# Fitting an antibody to a Micromonosporaceae membrane protein

The binder covers a helical surface and a neighbouring loop on its target, a putative membrane protein from Micromonosporaceae. Alanines, leucines and valine lie there beside charged aspartates and arginines.

Target sequence: MTFASSVELLVRQISHWTPARWRGHADAVRALVQVLADAGADAEGLPRRGVPTLPDTALADQVRVLAADLMAAHPPPDVLERVEADVTALRHALRDS

Starting antibody Fv: VH: EVQLVESGGGLVQPGGSLRLSCAASGFDFDLAFIHWVRQAPGKGLEWVGLIFPLLGTAIYDPKFQDRATISADNSKNTAYLQMNSLRAEDTAVYYCARQKKGALDYWGQGTLVTVSS VL: DIQMTQSPSSLSASVGDRVTITCRASRDIGDYLNWYQQKPGKAPKVLIYYADDLYEGVPSRFSGSGSGTDYTLTISSLQPEDFATYYCLQYTNFKLTFGQGTKVEIK

Here is the predicted structure of the unmutated complex.
């Protein structure tokens, strides 16, 4: 499964969550947002920075934008493979919870 | 029942290192955030950092960033705090705590680290 | 970086008194604020999360209020077991900041 496909599955999964579902899991999604941002900064040779906190309802779009930025930065293949594994692990853990 | 148990405290010389363990049980370790919080004798609570074990993401208070490492072994449901270049000011009880739904709702009993020549 | 300022630093009160403790953030923290109780020699215990939600098993005499930068913990009728130090905690962006604590002493 490609990185782009894995991200789209996650985005679809979380885009329709209720406020209660977000309260239980928003921090886990925010952790992935930070992973994506760090990988993007590394690929562009930029310093890592904390990602600004957005409302829960914006997190799905934030994931999509950061994933697109990461792909556009042409990261090393092993970096993209690791981040794809993180997306898949989170997607499965959120489904099982 | 949720449990967190810190270990690895004790007497350390200045310039030395601490290596603490936080053994967790009774919850899904991978999906929880594990925090390290310390408290110097007679002082307030001070956040050191956190780990999200599922993704391996660690975040630190800037004052510890250059000498602390927080990690996890998910097969053992255990988080670790490594801190180097210790000084007397690092003498404290070190707690680990679980975050769920924004709250540090379960804490260990703490482990005392004493930095003394 | 968010600074949290608690007041008062300490107080003495009688059993049955209404006690308020305030916490001010250096910027809007969007209700991402918890209150903790700590007794000597023990780990902290969560009382209130998300500014005003009472944690499971916490007595109803404890309540939280406030918004934006100003938050209050209220104990409606102080009991002898409420002798402790109280801390606020903000958590708006994973980087947690505790207030300096408020020691409550029973007369």
């Amino acid at each position: 499964m490609t990185f782009a496909s894995s991200v789209e599955l996650l985005v679809r999964q979380i885009s329709h969550w209720t406020p209660a579902r977000w309260r239980g899991h928003a921090d886990a999604v925010r952790a992935l947002v930070q992973v994506l941002a760090d990988a993007g900064a590394d690929a562009e040779g930029l310093p890592r920075r904390g990602v600004p906190t957005l409302p829960d309802t914006a997190l799905a779009d934030q994931v999509r934008v950061l994933a697109a930025d990461l792909m556009a930065a042409h990261p090393p293949p092993d970096v993209l493979e690791r981040v794809e594994a993180d997306v898949t692990a989170l997607r499965h853990a959120l489904r099982d919870s | 029942e949720v449990q967190l148990v810190e270990s690895g405290g004790g007497l350390v010389q200045p310039g030395g290192s601490l290596r603490l363990s936080c053994a967790a049980s009774g919850f899904d370790f991978d999906l929880a955030f594990i925090h390290w919080v310390r408290q110097a004798p007679g002082k307030g609570l001070e956040w050191v950092g956190l780990i999200f074990p599922l993704l391996g993401t660690a975040i630190y208070d800037p004052k510890f960033q250059d000498r602390a490492t927080i990690s996890a072994d998910n097969s053992k449901n255990t988080a670790y705090l490594q801190m180097n270049s210790l000084r007397a000011e690092d003498t404290a009880v070190y707690y680990c705590a679980r975050q769920k739904k924004g709250a540090l709702d379960y804490w260990g009993q703490g482990t005392l680290v004493t930095v003394s020549s | 970086d968010i600074q949290m300022t608690q007041s008062p630093s300490s107080l003495s009160a009688s059993v049955g008194d209404r006690v308020t403790i305030t916490c001010r953030a250096s910027r809007d923290i969007g209700d991402y604020l918890n209150w903790y109780q700590q007794k000597p020699g023990k780990a902290p215990k969560v009382l209130i999360y998300y500014a005003d939600d009472l944690y499971e098993g916490v007595p109803s005499r404890f309540s939280g209020s406030g918004s934006g930068t100003d938050y209050t913990l209220t104990i409606s009728s102080l009991q002898p077991e409420d002798f402790a130090t109280y801390y606020c905690l903000q958590y708006t962006n994973f980087k947690l900041t505790f207030g300096q604590g408020t020691k409550v002493e029973i007369k």

All structures and binding outcomes here are computed, not measured. Residues are numbered sequentially along each chain, without an antibody numbering scheme.

## Round 1: heavy-chain G102R

Does G102R sacrifice predicted binding strength?

Result: No, predicted strength improves, and the substitution is kept.

In CDR-H3, Gly102 only grazes target Asp27. Arginine forms a salt bridge with it, which apparently outweighs sitting near the positive charge of target Arg30. Heavy-chain Lys101 loses its contact with target Gly24.

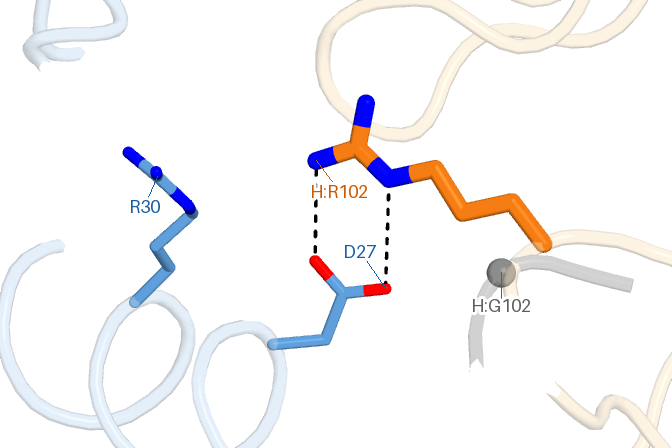
Heavy-chain G102R, with the old residue gray, the new one orange, and target Asp27 and Arg30 blue. Only one of the repeated predictions is pictured each time, with dashes for its possible hydrogen bonds; some don't hold up in repeat predictions, and the text doesn't count them.

## Round 2: heavy-chain F52M and L55I

If we introduce F52M and L55I, should we expect improvement?

Result: No, expect a large decline. The running best stands.

In CDR-H2, Phe52 covers target Ala28 and Ala31, while Leu55 nestles against target Ala31, Leu32, Val35 and Asp86. The variant cannot be placed reliably. Both replacements are hydrophobic, so shape may matter, though neither is tested alone.

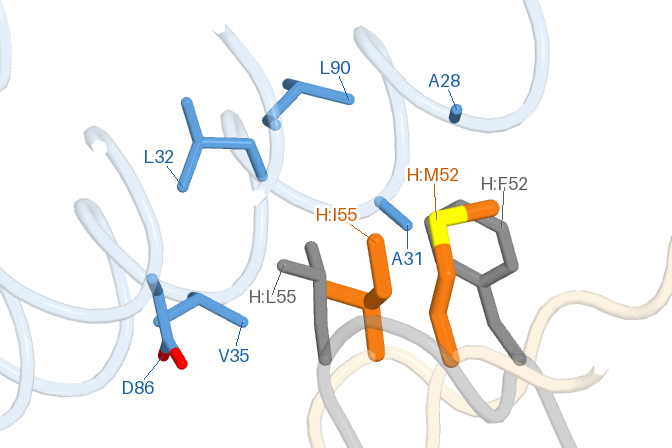
Heavy-chain F52M and L55I with target Ala28, Ala31, Leu32 and Val35.

## Round 3: heavy-chain F33N

True or false: F33N weakens predicted binding.

Result: True, predicted binding is far weaker. Phe33 stays.

This CDR-H1 ring rests on target Asp27 and Ala28. With asparagine, no dependable binding arrangement emerges, perhaps because a small polar amide cannot replace the ring's broad surface.

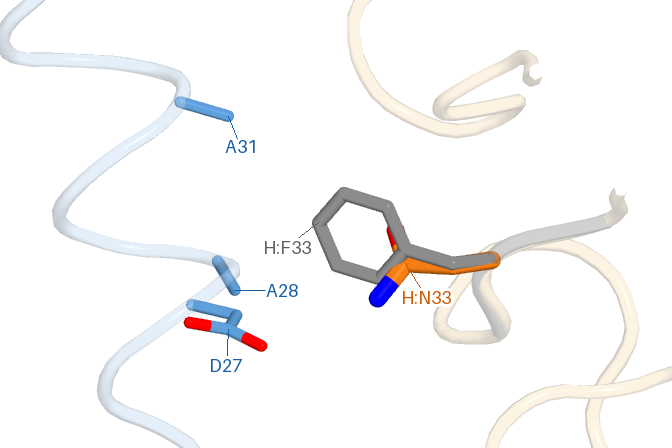
Heavy-chain F33N, overlaid on the earlier pose, with target Asp27, Ala28 and Ala31.

## Round 4: light-chain F94N

Which tag fits the prediction for F94N: better, worse or tie?

Result: Better. Asn94 joins the running best.

In CDR-L3, Phe94 lies against target Asp27, Arg30 and Ala31, whereas asparagine merely brushes the charged pair. The contacts do not explain the gain, although a polar residue may suit these charged surroundings.

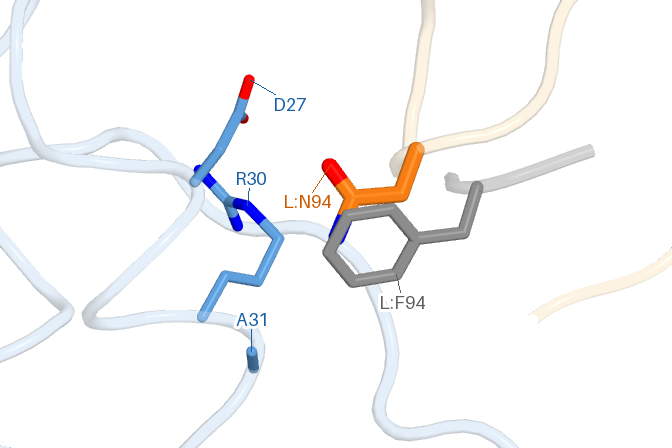
Light-chain F94N with target Asp27, Arg30 and Ala31.

## Round 5: heavy-chain T57L, K100L and R102S

If built, would this variant beat the running best?

Result: Most likely, yes, by a large predicted margin. All three substitutions carry forward.

In CDR-H2, Thr57 hardly reaches the target, but Leu57 settles onto target Ala31, Gln34 and Val35, plausibly extending the hydrophobic contact. Heavy-chain Ser102 trades the salt bridge with target Asp27 for backbone and side-chain hydrogen bonds, and removes a positive charge near target Arg30. Heavy-chain position 100 makes no lasting contact either way.

Elsewhere, heavy-chain Phe33 and Leu55 gain contact with target Ala31 and Val35 respectively, and light-chain Tyr32 gains a hydrogen bond to target Arg30. No single substitution can take the credit.

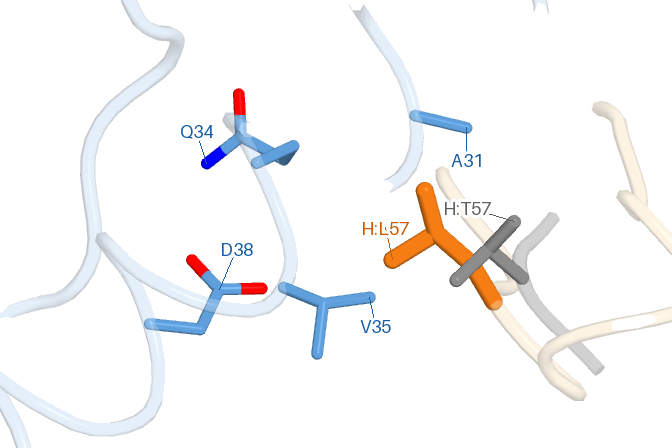
Heavy-chain T57L with target Ala31, Gln34, Val35 and Asp38.

## Round 6: heavy-chain Q99S

Does Q99S sacrifice predicted binding strength?

Result: No, predicted strength is roughly preserved. The running best is unchanged.

Gln99 in CDR-H3 hydrogen-bonds to target Asp27. The shorter serine has no stable contact, so that bond appears dispensable.

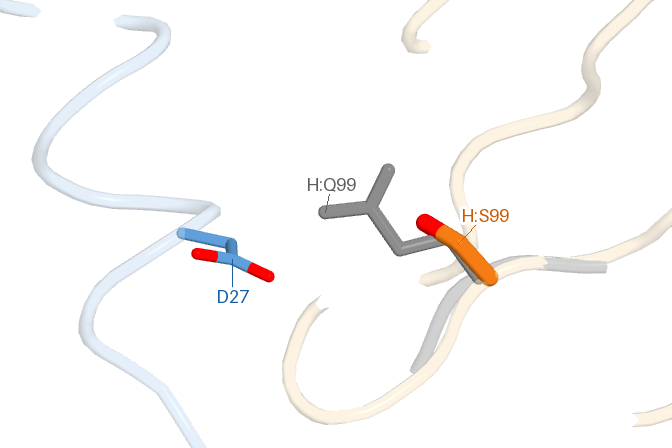
Heavy-chain Q99S with target Asp27.

## Round 7: heavy-chain L31F and light-chain Y32W

Should we expect these substitutions to improve the binder?

Result: No, expect a decline. Neither is kept.

Heavy-chain Leu31 touches target Ala93, and phenylalanine adds target His25, Ala28 and Leu94. Light-chain Trp32 keeps contact with target Thr53 but lies against target Arg30 instead of hydrogen-bonding to it. Light-chain Asn93 reaches target Gly50, while light-chain Asp53 loses its salt bridge to target Arg23. That loss may outweigh the added packing.

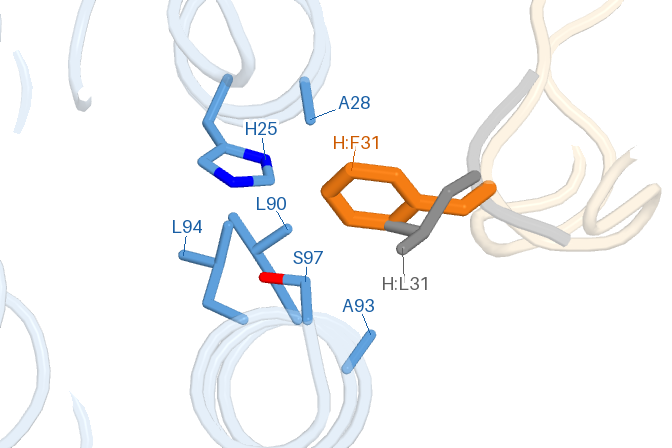
Heavy-chain L31F with target His25, Ala28, Ala93 and Leu94.

## Round 8: heavy-chain F33L

True or false: F33L is predicted to make a weaker binder.

Result: True, modelled binding weakens. Phe33 stays.

The ring spans target Asp27, Ala28 and Ala31, but leucine reaches only Asp27. Heavy-chain Leu55 also loses target Ala31. New contacts from heavy-chain Gln99 to target Asp27, and heavy-chain Ser102 to the backbone of target Arg23, apparently cannot make up for uncovering the alanines.

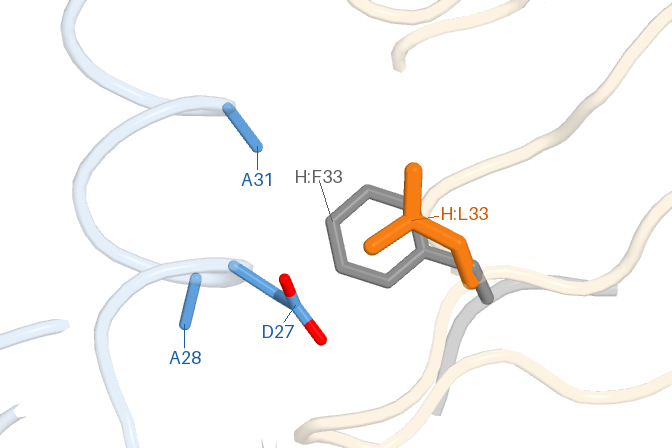
Heavy-chain F33L with target Asp27, Ala28 and Ala31.

## Round 9: light-chain Y32F

Is Y32F predicted to be better, worse or a tie?

Result: A tie. Tyr32 remains.

Removing this CDR-L1 hydroxyl removes the hydrogen bond to target Arg30, but the ring rests against target Arg30 and Thr53. That packing seems sufficient.

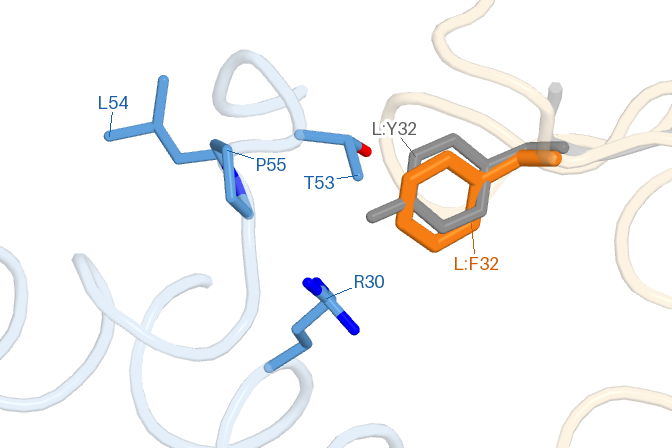
Light-chain Y32F with target Arg30, Thr53, Leu54 and Pro55.

## Round 10: heavy-chain L31Y and F33A, light-chain D53Y

Assuming this variant were built, would it beat the running best?

Result: Probably not; it is predicted to fall far short and is dropped.

The binder sits differently. Heavy-chain residue 31 moves from target Ala93 to Arg49, and heavy-chain residue 33 leaves target Asp27, Ala28 and Ala31 for Pro52. Light-chain D53Y removes the salt bridge to target Arg23. Losing heavy-chain Phe33 is a plausible contributor, given rounds 3 and 8.

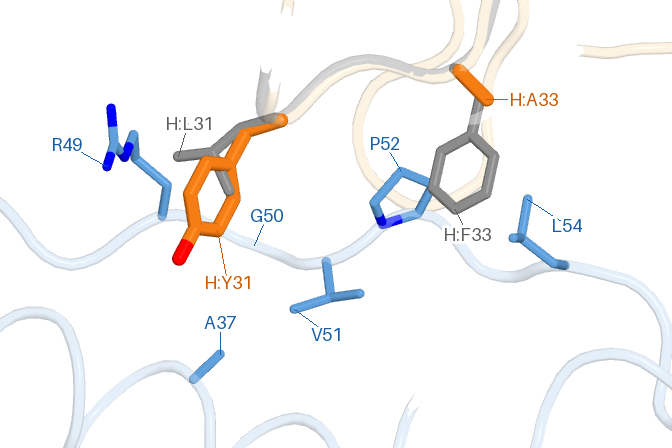
Heavy-chain L31Y and F33A, with the old binder overlaid on the new pose, near target Arg49 and Pro52.

## Round 11: heavy-chain A58I

Does A58I cost any predicted binding strength?

Result: No, predicted strength holds about level. The running best stands.

Neither side chain at this CDR-H2 position engages the target consistently. Heavy-chain Leu31 loses contact with target Ala93, seemingly at little cost.

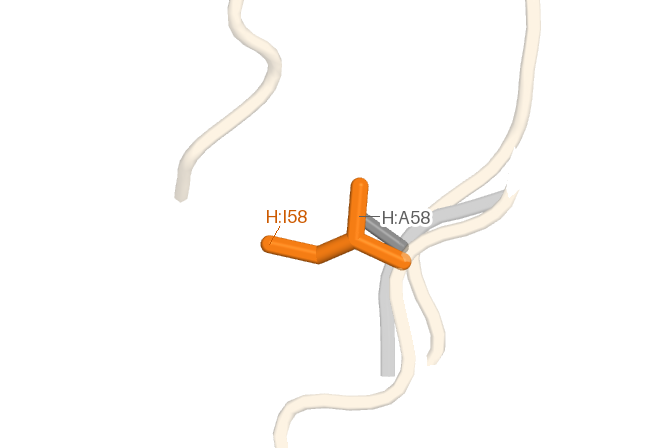
Heavy-chain A58I, with no target residue near enough to draw.

## Round 12: heavy-chain L55E and S102R, light-chain Y50R

If we introduce these substitutions, should the binder improve?

Result: No, expect a steep decline. None is kept.

In the running best, heavy-chain Leu55 occupies a mostly hydrophobic patch, heavy-chain Ser102 hydrogen-bonds to target Asp27, and light-chain Tyr50 leans on target Arg23. The variant has no trustworthy placement. Repulsion is possible, with glutamate near target Asp86 and arginines near target Arg30 and Arg23, but the effects cannot be separated.

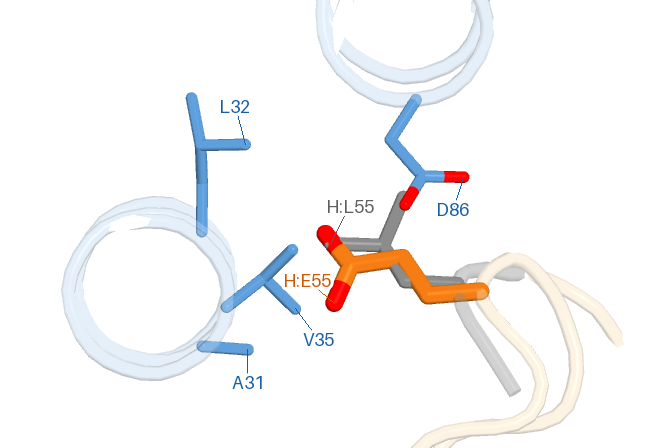
Heavy-chain L55E, overlaid on the earlier pose, with target Ala31, Leu32, Val35 and Asp86.

## Round 13: heavy-chain L55G and Q99E, light-chain N93D

True or false: this combination weakens predicted binding.

Result: True, predicted binding weakens greatly. The variant is discarded.

No convincing complex emerges. Glycine strips away the hydrophobic side chain of heavy-chain Leu55, and glutamate puts a negative charge where heavy-chain Gln99 meets target Asp27. Aspartate replaces light-chain Asn93, a hydrogen-bond partner of target Thr53. Any of these could contribute.

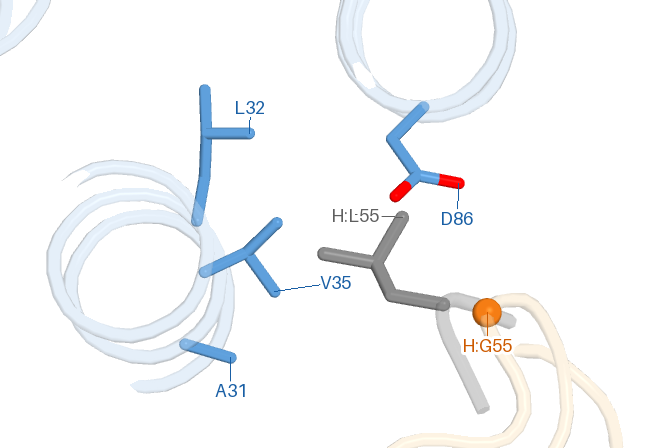
Heavy-chain L55G, overlaid on the earlier pose, with target Ala31, Leu32, Val35 and Asp86.

## Round 14: heavy-chain L55M and S102N, light-chain N93S

Which tag fits this variant's prediction: better, worse or tie?

Result: Worse, by far. The running best stands.

Heavy-chain Met55 keeps leucine's contacts and adds target Leu90. However, heavy-chain Asn102 only skims target Arg23 and Asp27, losing serine's hydrogen bonds. Light-chain Ser93 still bonds to target Thr53 through its backbone but lacks asparagine's side-chain bond. These polar losses may explain the drop, though methionine could also fit poorly.

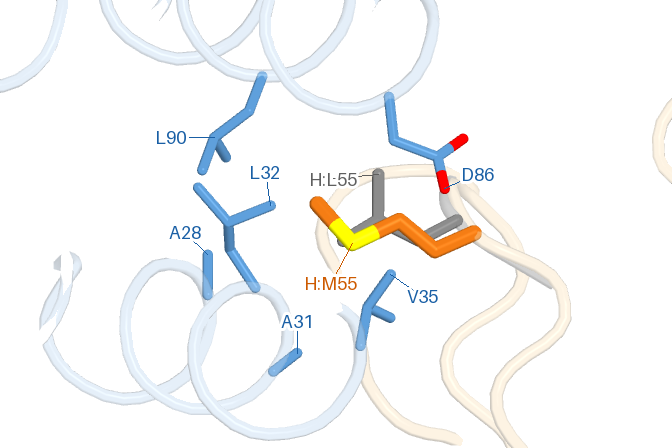
Heavy-chain L55M with target Ala31, Leu32, Val35, Asp86 and Leu90.

## Round 15: heavy-chain F52S and light-chain Y49L

If built, would this variant outperform the running best?

Result: Probably not; it is predicted to trail badly and is set aside.

Heavy-chain Phe52 covers target Ala28 and Ala31, whereas light-chain Tyr49, in the framework, scarcely meets target Arg23. The variant's position on the target is unresolved. Losing the heavy-chain ring seems the likelier cause, but that substitution is not isolated.

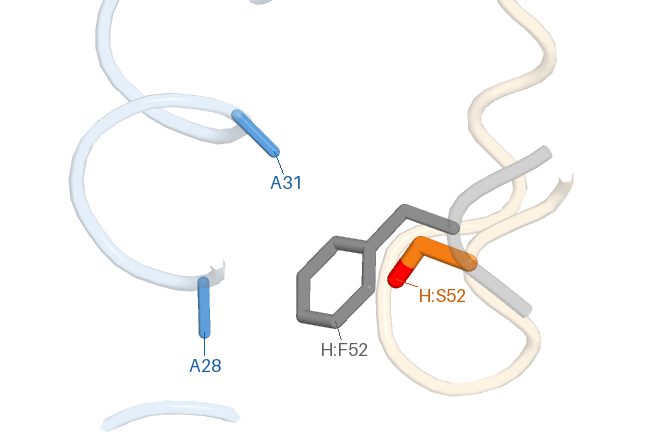
Heavy-chain F52S with target Ala28 and Ala31.

## Round 16: heavy-chain G56D and Q99S

Do G56D and Q99S sacrifice predicted binding strength?

Result: No, predicted strength improves. Both carry forward.

Q99S again removes a hydrogen bond to target Asp27. Since it ties alone in round 6, the gain presumably comes from G56D or the pairing. Neither glycine nor aspartate at this CDR-H2 position holds a target contact, so the contacts offer no explanation.

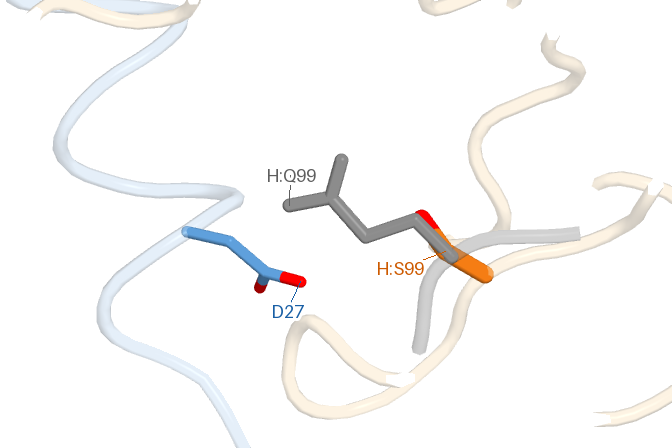
Heavy-chain Q99S with target Asp27.

## Round 17: light-chain N93L

If we introduce N93L, should we expect improvement?

Result: No, expect no meaningful change. Asn93 stays.

Leucine exchanges hydrogen bonds with target Thr53 for packing against target Asp27, Arg30 and Ala31. Light-chain Asn94 gains a hydrogen bond to the backbone of target Val51, and heavy-chain Ser102 bonds to target Asp27 through its side chain instead of its backbone. Heavy-chain Lys101 releases target Gly24, and light-chain Tyr32 releases target Thr53. Gains and losses appear to cancel.

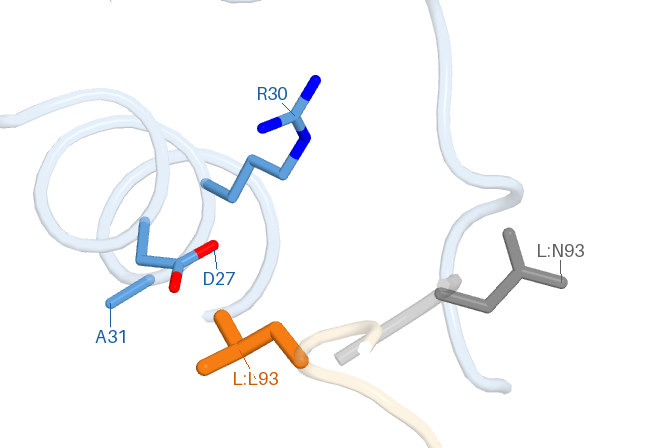
Light-chain N93L, with the old binder overlaid on the new pose, near target Asp27, Arg30 and Ala31.

## The overall best

The round 16 design is the best, and is predicted to be far better than the start. It carries heavy-chain G56D, T57L, Q99S, K100L and G102S, plus light-chain F94N.

Final sequence: VH: EVQLVESGGGLVQPGGSLRLSCAASGFDFDLAFIHWVRQAPGKGLEWVGLIFPLLDLAIYDPKFQDRATISADNSKNTAYLQMNSLRAEDTAVYYCARSLKSALDYWGQGTLVTVSS VL: DIQMTQSPSSLSASVGDRVTITCRASRDIGDYLNWYQQKPGKAPKVLIYYADDLYEGVPSRFSGSGSGTDYTLTISSLQPEDFATYYCLQYTNNKLTFGQGTKVEIK

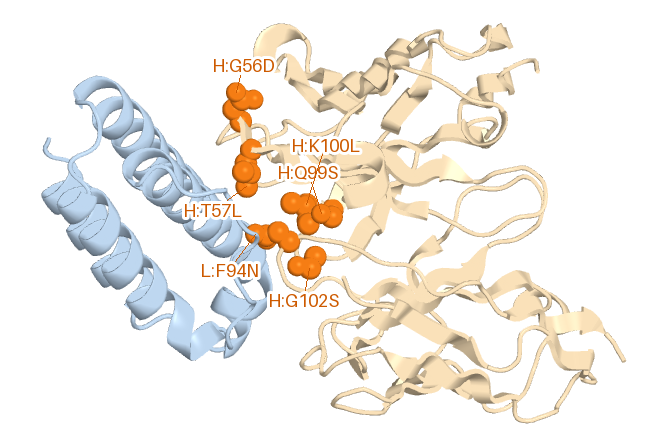
The final complex, with the target pale blue, the binder pale orange, and side chains changed from the start as orange spheres.

## What this target wants

The predictions favor hydrophobic cover over the helical face around target Ala28, Ala31 and Val35. Heavy-chain Phe33 and Phe52 supply flat rings, and heavy-chain Leu55 and Leu57 supply aliphatic packing. The evidence is clearest for Phe33, since the others change only in combinations. Heavy-chain Leu31 and Leu54 extend the cover to target Ala89, Leu90, Ala93 and Leu94.

At the polar edge, the favored design meets target Asp27 with backbone hydrogen bonds from heavy-chain Lys101 and the small Ser102. Light-chain Tyr50 and the acidic Asp53 engage target Arg23. Tyrosine or phenylalanine serves at light-chain 32, and asparagine or leucine at light-chain 93. Asparagine is preferred to phenylalanine at light-chain 94, and heavy-chain Asp56 with Ser99 helps for reasons the contacts leave open.

The predictions argue against shrinking the central rings, combining replacements of heavy-chain Leu55 with changes to the polar contacts, or assuming that more contact makes a better design.